The target is a MerR family transcriptional regulator from Pseudomonadota: MKIGEIANAAGVTTSRIRFYEKRGIIAPAARGPNGYRDYPEDLIALLRFIEQAQGLGFTLREIASVEVRSGPHPISCAEAIGLLAKKRDAVDALIAEAEERKRRIDSLISELQESQARSED

The starting design is an 89-residue minibinder: GDDDEAQARELRGLVEVLRERARNDPRYRPYLRAVDEAIDAAERIISESDDEDERIIAFYKLYFLLPDLRNGRYRSDEEAQREYRRRLQ

Computed backbone of the complex, before any changes:
């Protein structure tokens, strides 16, 4: 497939594909019959995997925990659901921590406001 | 600084996870030289580079080469070594 077709199907820019190719993350394209760069179709699934993982904030450790395969399905549906559920749980924990921190800040503000009001009496 | 050393340490640990995975999977046996060369190159860059992005890219180069080897995309260890060296350039 041509670079524009791969980019559209994978939901990434052609600049992103060229970057991965230039950095050696994906194999260099072969030249097709008309001299265009010719990218294999199984690259679509790999690019989607990388972009989804990066866009959802997966760490390198989380990515490394998966043994991806070549071809159109780098991971199974069951593997994907498991990874996403673990990530959701981690994000839920971060949200809970942030909410607790906000509650503590609000409490401290209230204490200082009460102290300020008492000293003005 | 401390953040650079911590990142390099984490990446070396992740490369070791990949090394153990490759040692335990018989599908890599036809490609032992390519696997060893790729792992050693990644470890060298991660240990020696002062550039955080270069260290991360070295990890990704290794991580995405391994499924090609495991899946039997290359007909020989020599062919796989040539492909990895091309990716280094």
């Amino acid at each position: 497939m041509k670079i524009g077709e791969i980019a559209n199907a994978a939901g990434v820019t052609t600049s992103r594909i060229r970057f991965y190719e230039k950095r050696g993350i994906i194999a260099p394209a072969a030249r097709g019959p008309n001299g265009y760069r010719d990218y294999p179709e199984d690259l679509i699934a790999l690019l989607r995997f990388i972009e989804q993982a990066q866009g959802l904030g997966f760490t390198l450790r989380e990515i490394a925990s998966v043994e991806v395969r070549s071809g159109p399905h780098p991971i199974s549906c069951a593997e994907a659901i498991g990874l996403l559920a673990k990530k959701r749980d981690a994000v839920d924990a971060l949200i809970a921590e942030a909410e607790e921190r906000k509650r503590r800040i609000d409490s401290l503000i209230s204490e200082l406001q009460e102290s300020q009001a008492r000293s003005e009496d | 600084g401390d953040d650079d050393e911590a990142q390099a340490r984490e990446l070396r640990g992740l490369v070791e996870v990949l090394r153990e995975r490759a040692r335990n999977d018989p599908r890599y046996r036809p490609y032992l030289r390519a696997v060893d060369e790729a792992i050693d190159a990644a470890e060298r860059i991660i240990s020696e580079s002062d550039d955080e992005d270069e260290r991360i890219i070295a990890f990704y180069k290794l991580y995405f080469l391994l499924p090609d080897l495991r899946n039997g995309r290359y007909r020989s260890d020599e062919e796989a070594q040539r492909e990895y060296r091309r990716r280094l350039q």

The site on the target has a nonpolar center, including Ile25, Leu46, Ile50 and Leu60, bordered by Arg23, Asp42, Arg61 and a loop from Val66 to Ser70. The binder meets it mainly with helix 3, assisted by helices 1 and 4. Every structure and binding outcome here is computed, and none has been measured.

The first design makes two changes in helix 3, Tyr60Trp and Pro67Phe. Tyr60 rests on the target's Ile25 and Leu60, while Pro67 lies against target Val68 and Arg69, its backbone hydrogen-bonding to Ser70. Applied to the starting design, the pair strongly favors predicted binding and gives the current lead. Trp60 additionally reaches target Ile50, and Phe67 meets target Asp42, Leu46 and Val68. The larger rings probably bury more nonpolar surface, though this design cannot separate their contributions.

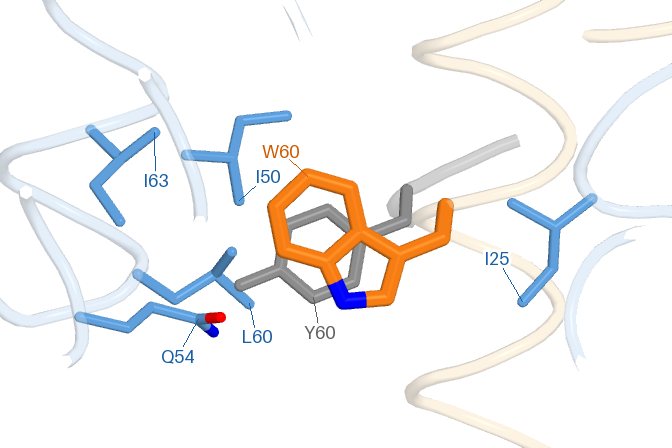
Tyr60Trp near target Ile25, Ile50 and Leu60, with the old side chain gray, the new one orange and target residues blue. In every panel, a dashed line is a polar contact in that particular model; only those that persist from model to model count as bonds in the text.

Next come Lys61Tyr and Phe67His. Lys61 lies over target Gly24 and Ile25, and Phe67 has the contacts just described. In terms of predicted binding, the pair is a large step backward from the current lead. The binder cannot be placed reliably, so there are no new contacts to explain the loss.

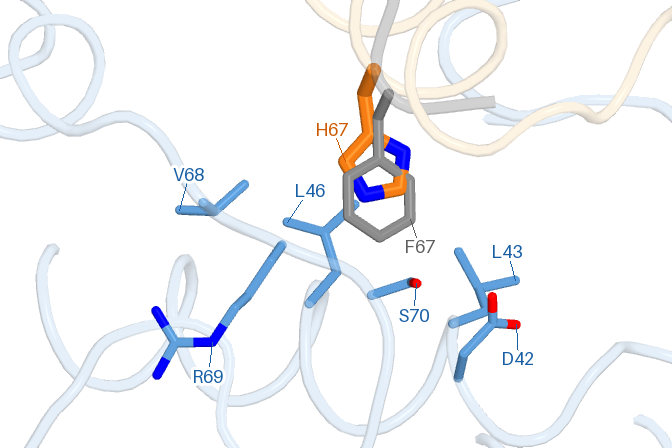
Phe67His near target Asp42, Leu46 and Val68.

Leu14Arg and Phe64Ile alter a helix 1 leucine touching target Leu60 and Arg61, and a helix 3 ring seated among target Ile25, Ile26, Leu43, Leu46, Leu47 and Ile50. For this pair, predicted binding is much lower. Again no dependable complex emerges. Repulsion from target Arg61 and an underfilled pocket are both plausible causes.

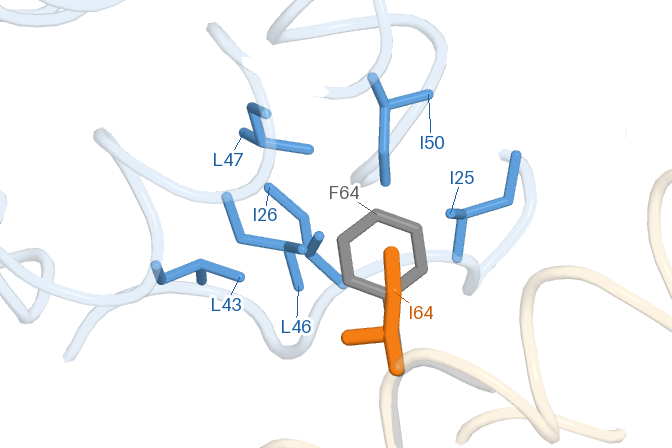
Phe64Ile among target Ile25, Leu43, Leu46 and Ile50.

Leu11Ile reshapes a helix 1 side chain that only grazes target Leu60. Applied to the current lead, it favors predicted binding and is carried forward. Ile11 has no consistent target contact, but binder Ile57 now reaches target Phe19, and binder Phe59 reaches target Ala64. The benefit may be indirect, through how the binder's helices settle together.

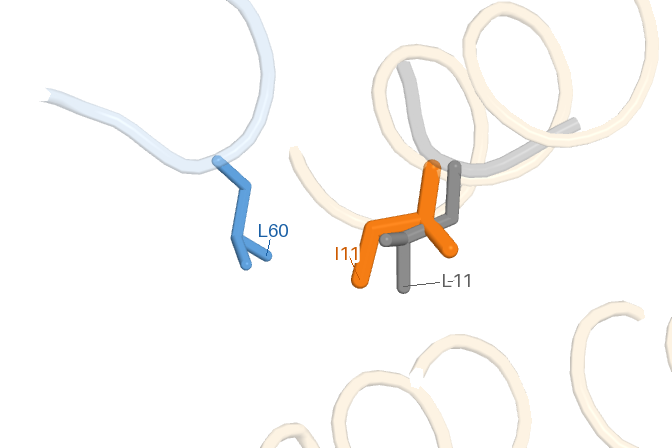
Leu11Ile near target Leu60.

Phe67Pro restores the original proline where the ring now touches target Asp42, Leu46, Val68 and Ser70. In terms of modelled binding, this is a step backward from the current lead. Proline only brushes target Leu46. This single change shows that Phe67 contributes, probably by covering nonpolar surface that proline leaves open.

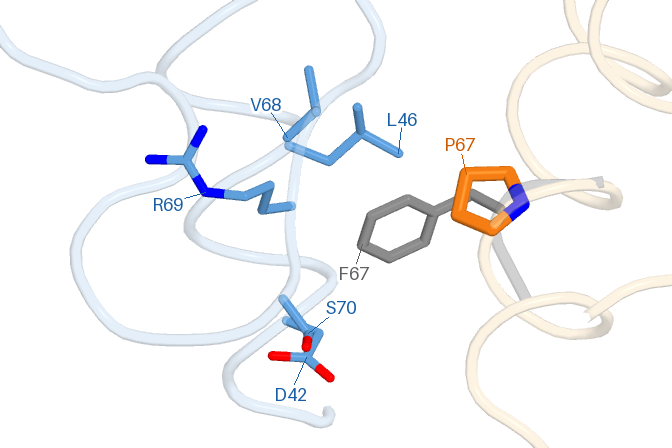
Phe67Pro near target Asp42, Leu46 and Val68.

Lys61Gly removes the helix 3 side chain lying across target Gly24 and Ile25. For this change, predicted binding is much lower. Glycine hardly reaches either residue. Lysine's long carbon stem probably supplies useful packing, and glycine may also loosen the helix.

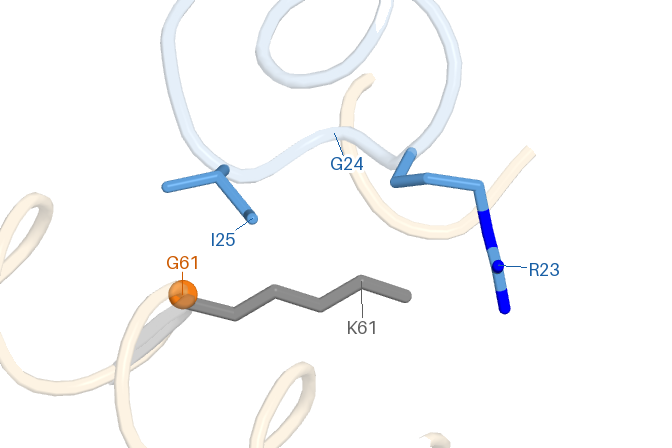
Lys61Gly beside target Arg23, Gly24 and Ile25.

Arg86Glu reverses a charge in helix 4, where the arginine leans on target Pro28. Applied to the current lead, it strongly disfavors predicted binding. Glu86 makes no lasting target contact, and binder Arg27 loses its salt bridge to target Glu67. The binder may shift as a whole, but the contacts do not fully explain so large a loss.

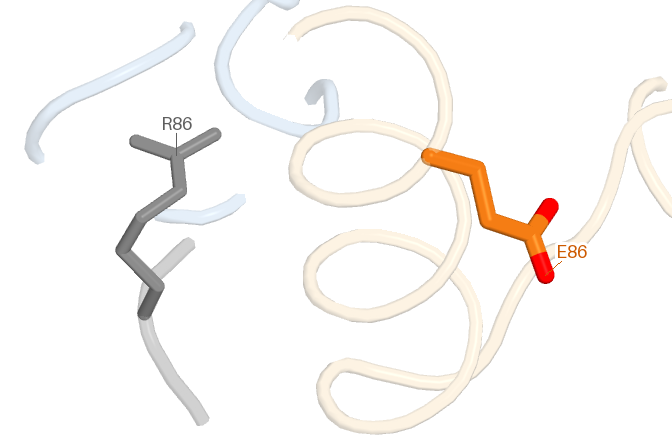
Arg86Glu, with the old binder laid onto the new pose and no target residue close enough to draw.

Trp60Phe and Glu83Trp come together. Trp60 spans target Ile25, Ile50 and Leu60, while Glu83 in helix 4 skims target Ala27. In terms of expected binding, the pair falls far behind the current lead. Phe60 keeps the same partners and Trp83 meets target Pro28, yet binder Tyr63 loses target Leu46 and Ile50. The smaller ring may fill its space less well, or the new tryptophan may disturb the fit.

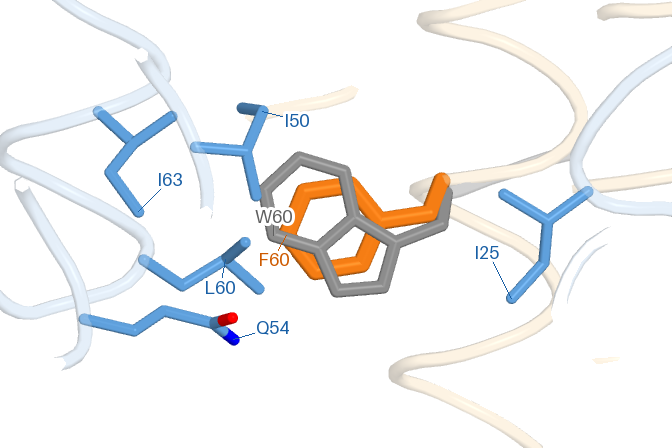
Trp60Phe near target Ile25, Ile50 and Leu60.

Glu10Asp shortens a helix 1 residue at the fringe of target Arg61, and Asp25Pro removes a loop's negative charge close to target Glu67. For this pair, computed binding is much lower. Asp10 forms a salt bridge with target Arg61, and Pro25 has no regular target contact. Both look helpful, so the contacts leave the loss unexplained; proline may strain the loop.

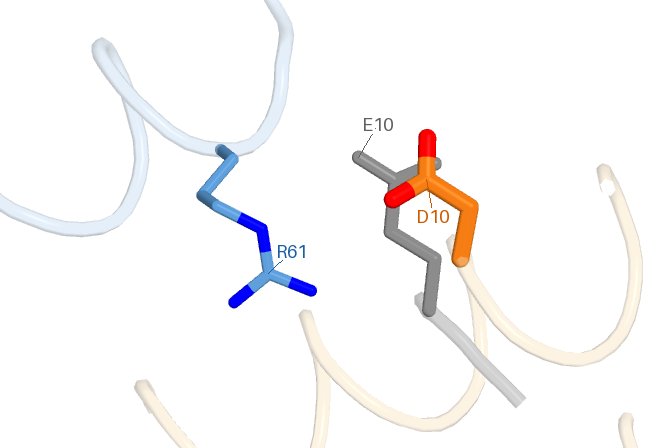
Glu10Asp beside target Arg61.

Phe64Val and Phe67Gln replace the ring in the target's leucine and isoleucine pocket and the ring between target Leu46 and Val68. Applied to the current lead, they strongly disfavor predicted binding. Val64 retains target Ile25, Ile26 and Leu46 but misses Leu43, Leu47 and Ile50. Gln67 hydrogen-bonds to the backbone of target Val68, which probably cannot repay the lost nonpolar burial.

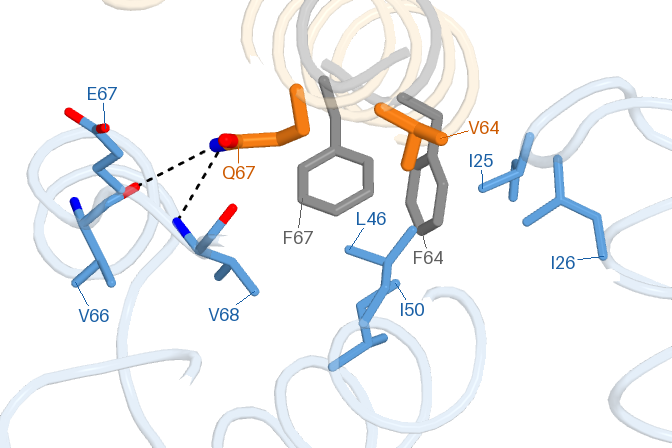
Phe64Val and Phe67Gln near target Ile25, Leu46, Ile50 and Val68.

Phe67Tyr adds a hydroxyl to the ring beside target Asp42, and Arg70Glu replaces a helix 3 arginine that hydrogen-bonds to the backbone of target Val68. In terms of predicted binding, the pair is a step backward from the current lead. Tyr67 keeps most of the packing and hydrogen-bonds to the backbone of target Asp42, while Glu70 scarcely meets target Val68. Glutamate cannot donate arginine's hydrogen bond and may be repelled by target Glu67, though either change could be responsible.

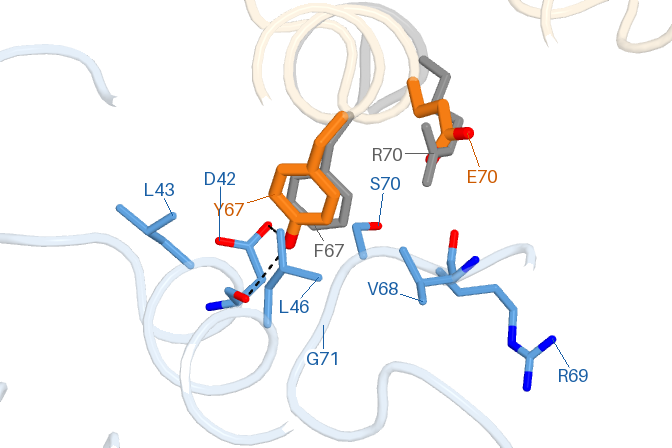
Phe67Tyr and Arg70Glu near target Asp42, Leu46 and Val68.

Trp60Tyr returns the starting residue to the position covering target Ile25, Ile50 and Leu60. For this change, predicted binding is much lower. Tyr60 touches target Leu60 and Ala64 and hydrogen-bonds to their backbones, but leaves Ile25 and Ile50. This isolates the value of Trp60 and suggests that broad nonpolar coverage matters more here than added hydrogen bonds.

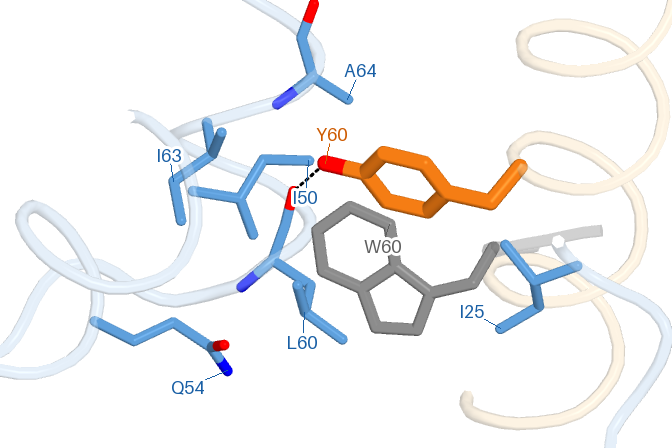
Trp60Tyr near target Ile25, Ile50, Leu60 and Ala64.

Arg27Pro replaces a loop residue salt-bridged to target Glu67, and Asn71Ser shortens a helix 3 residue hydrogen-bonded to target Ser70. Applied to the current lead, the pair favors predicted binding, and both changes are kept. Pro27 has no persistent target contact, while Ser71 hydrogen-bonds to target Asp42. The new bond or a stiffer loop may help, but neither change is tested alone.

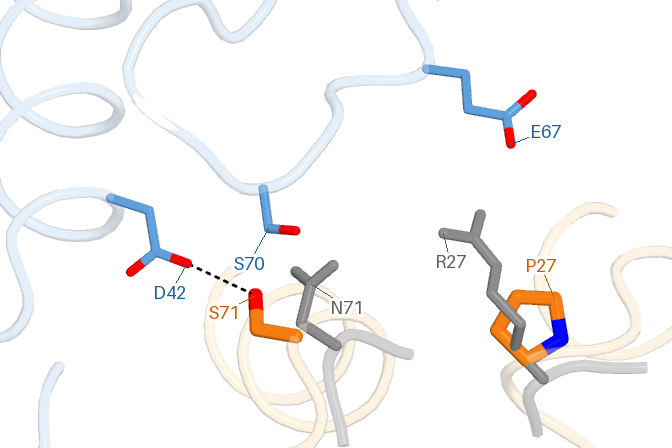
Asn71Ser and Arg27Pro with target Asp42, Glu67 and Ser70.

Asp36Ala alters a helix 2 residue that does not steadily touch the target. In terms of predicted binding, it is neither a clear gain nor a clear loss, and the current lead keeps Asp36. Alanine also stays off the interface, which probably explains the tolerance.

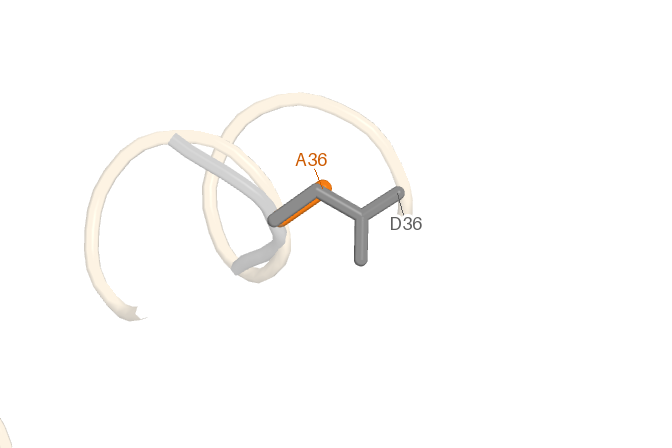
Asp36Ala, with no target residue close enough to draw.

Val17Met enlarges a helix 1 residue lightly touching target Arg61, Ala64 and Ser65, while Phe67Pro again removes the ring from target Asp42, Leu46, Val68 and Ser70. For this pair, modelled binding is much lower. Met17 rests on target Ala64. Pro67 touches target Val68 and makes a backbone hydrogen bond to Ser70, but gives up Asp42 and Leu46. That fits the earlier proline result, although methionine's share is unknown.

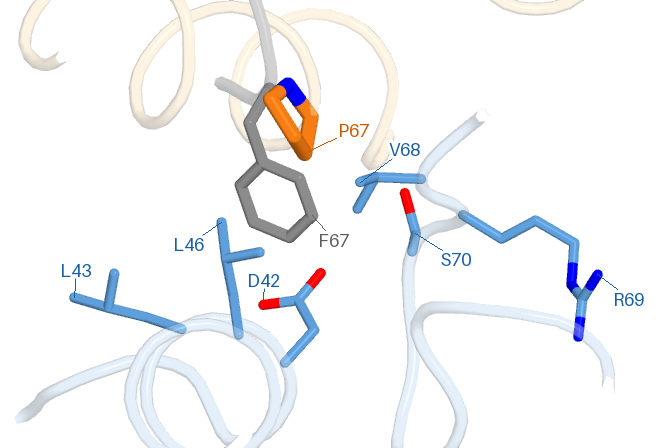
Phe67Pro near target Asp42, Leu46, Val68 and Ser70.

Arg21Tyr replaces a helix 1 arginine that hydrogen-bonds to the backbone of target Ala64 and lies against Glu67. Applied to the current lead, it disfavors predicted binding. Tyr21 hydrogen-bonds to the backbone of target Ser65 instead and still touches Glu67. A positive side chain probably suits this acidic neighbor better than a neutral ring.

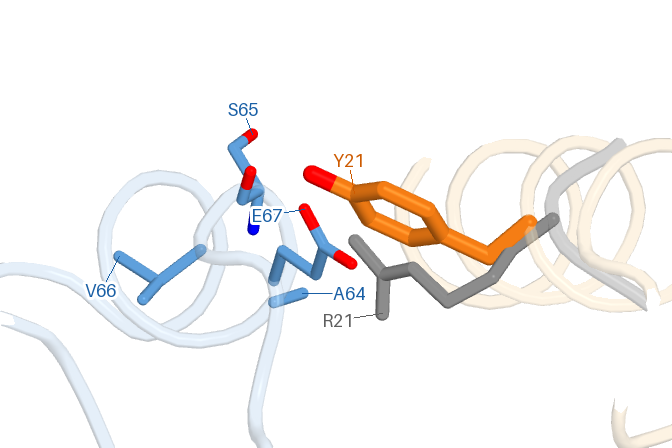
Arg21Tyr near target Ala64, Ser65 and Glu67.

The best design overall carries Leu11Ile, Arg27Pro, Tyr60Trp, Pro67Phe and Asn71Ser. It is predicted to bind far better than the start, and its interface is modelled with confidence.

Its sequence is: GDDDEAQAREIRGLVEVLRERARNDPPYRPYLRAVDEAIDAAERIISESDDEDERIIAFWKLYFLLFDLRSGRYRSDEEAQREYRRRLQ

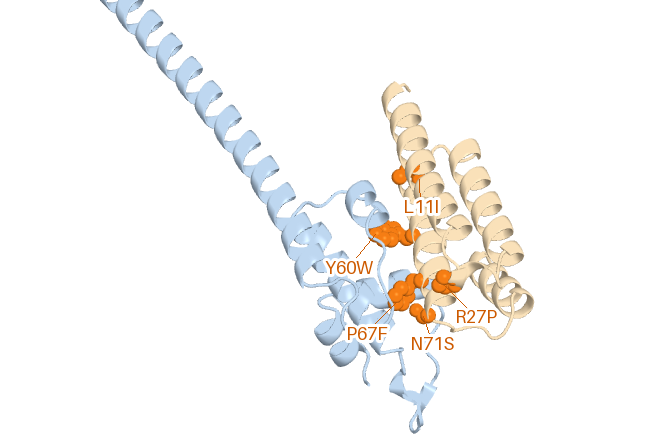
The final complex, with the target pale blue, the binder pale orange and side chains that differ from the start as orange spheres.

Against this target, the predictions favor large aromatic side chains along binder helix 3: Trp60 over target Ile25, Ile50 and Leu60, and Phe67 between target Leu46 and Val68. Binder Phe64 fills the neighboring nonpolar pocket and appears worth keeping, although it is only ever changed alongside another residue. Around this core, they favor long, positive binder side chains: Lys61 across target Gly24 and Ile25, Arg21 near target Glu67, Arg86 in helix 4 and, less certainly, Arg70. They also favor binder Ile11, and Ser71 together with Pro27.

The predictions argue against shrinking the core rings, trading their packing for hydrogen bonds, or placing glycine at binder position 61 or glutamate at 86. A new salt bridge or hydrogen bond at the rim is not enough reason to expect tighter binding; the favored designs keep the target's nonpolar center well covered.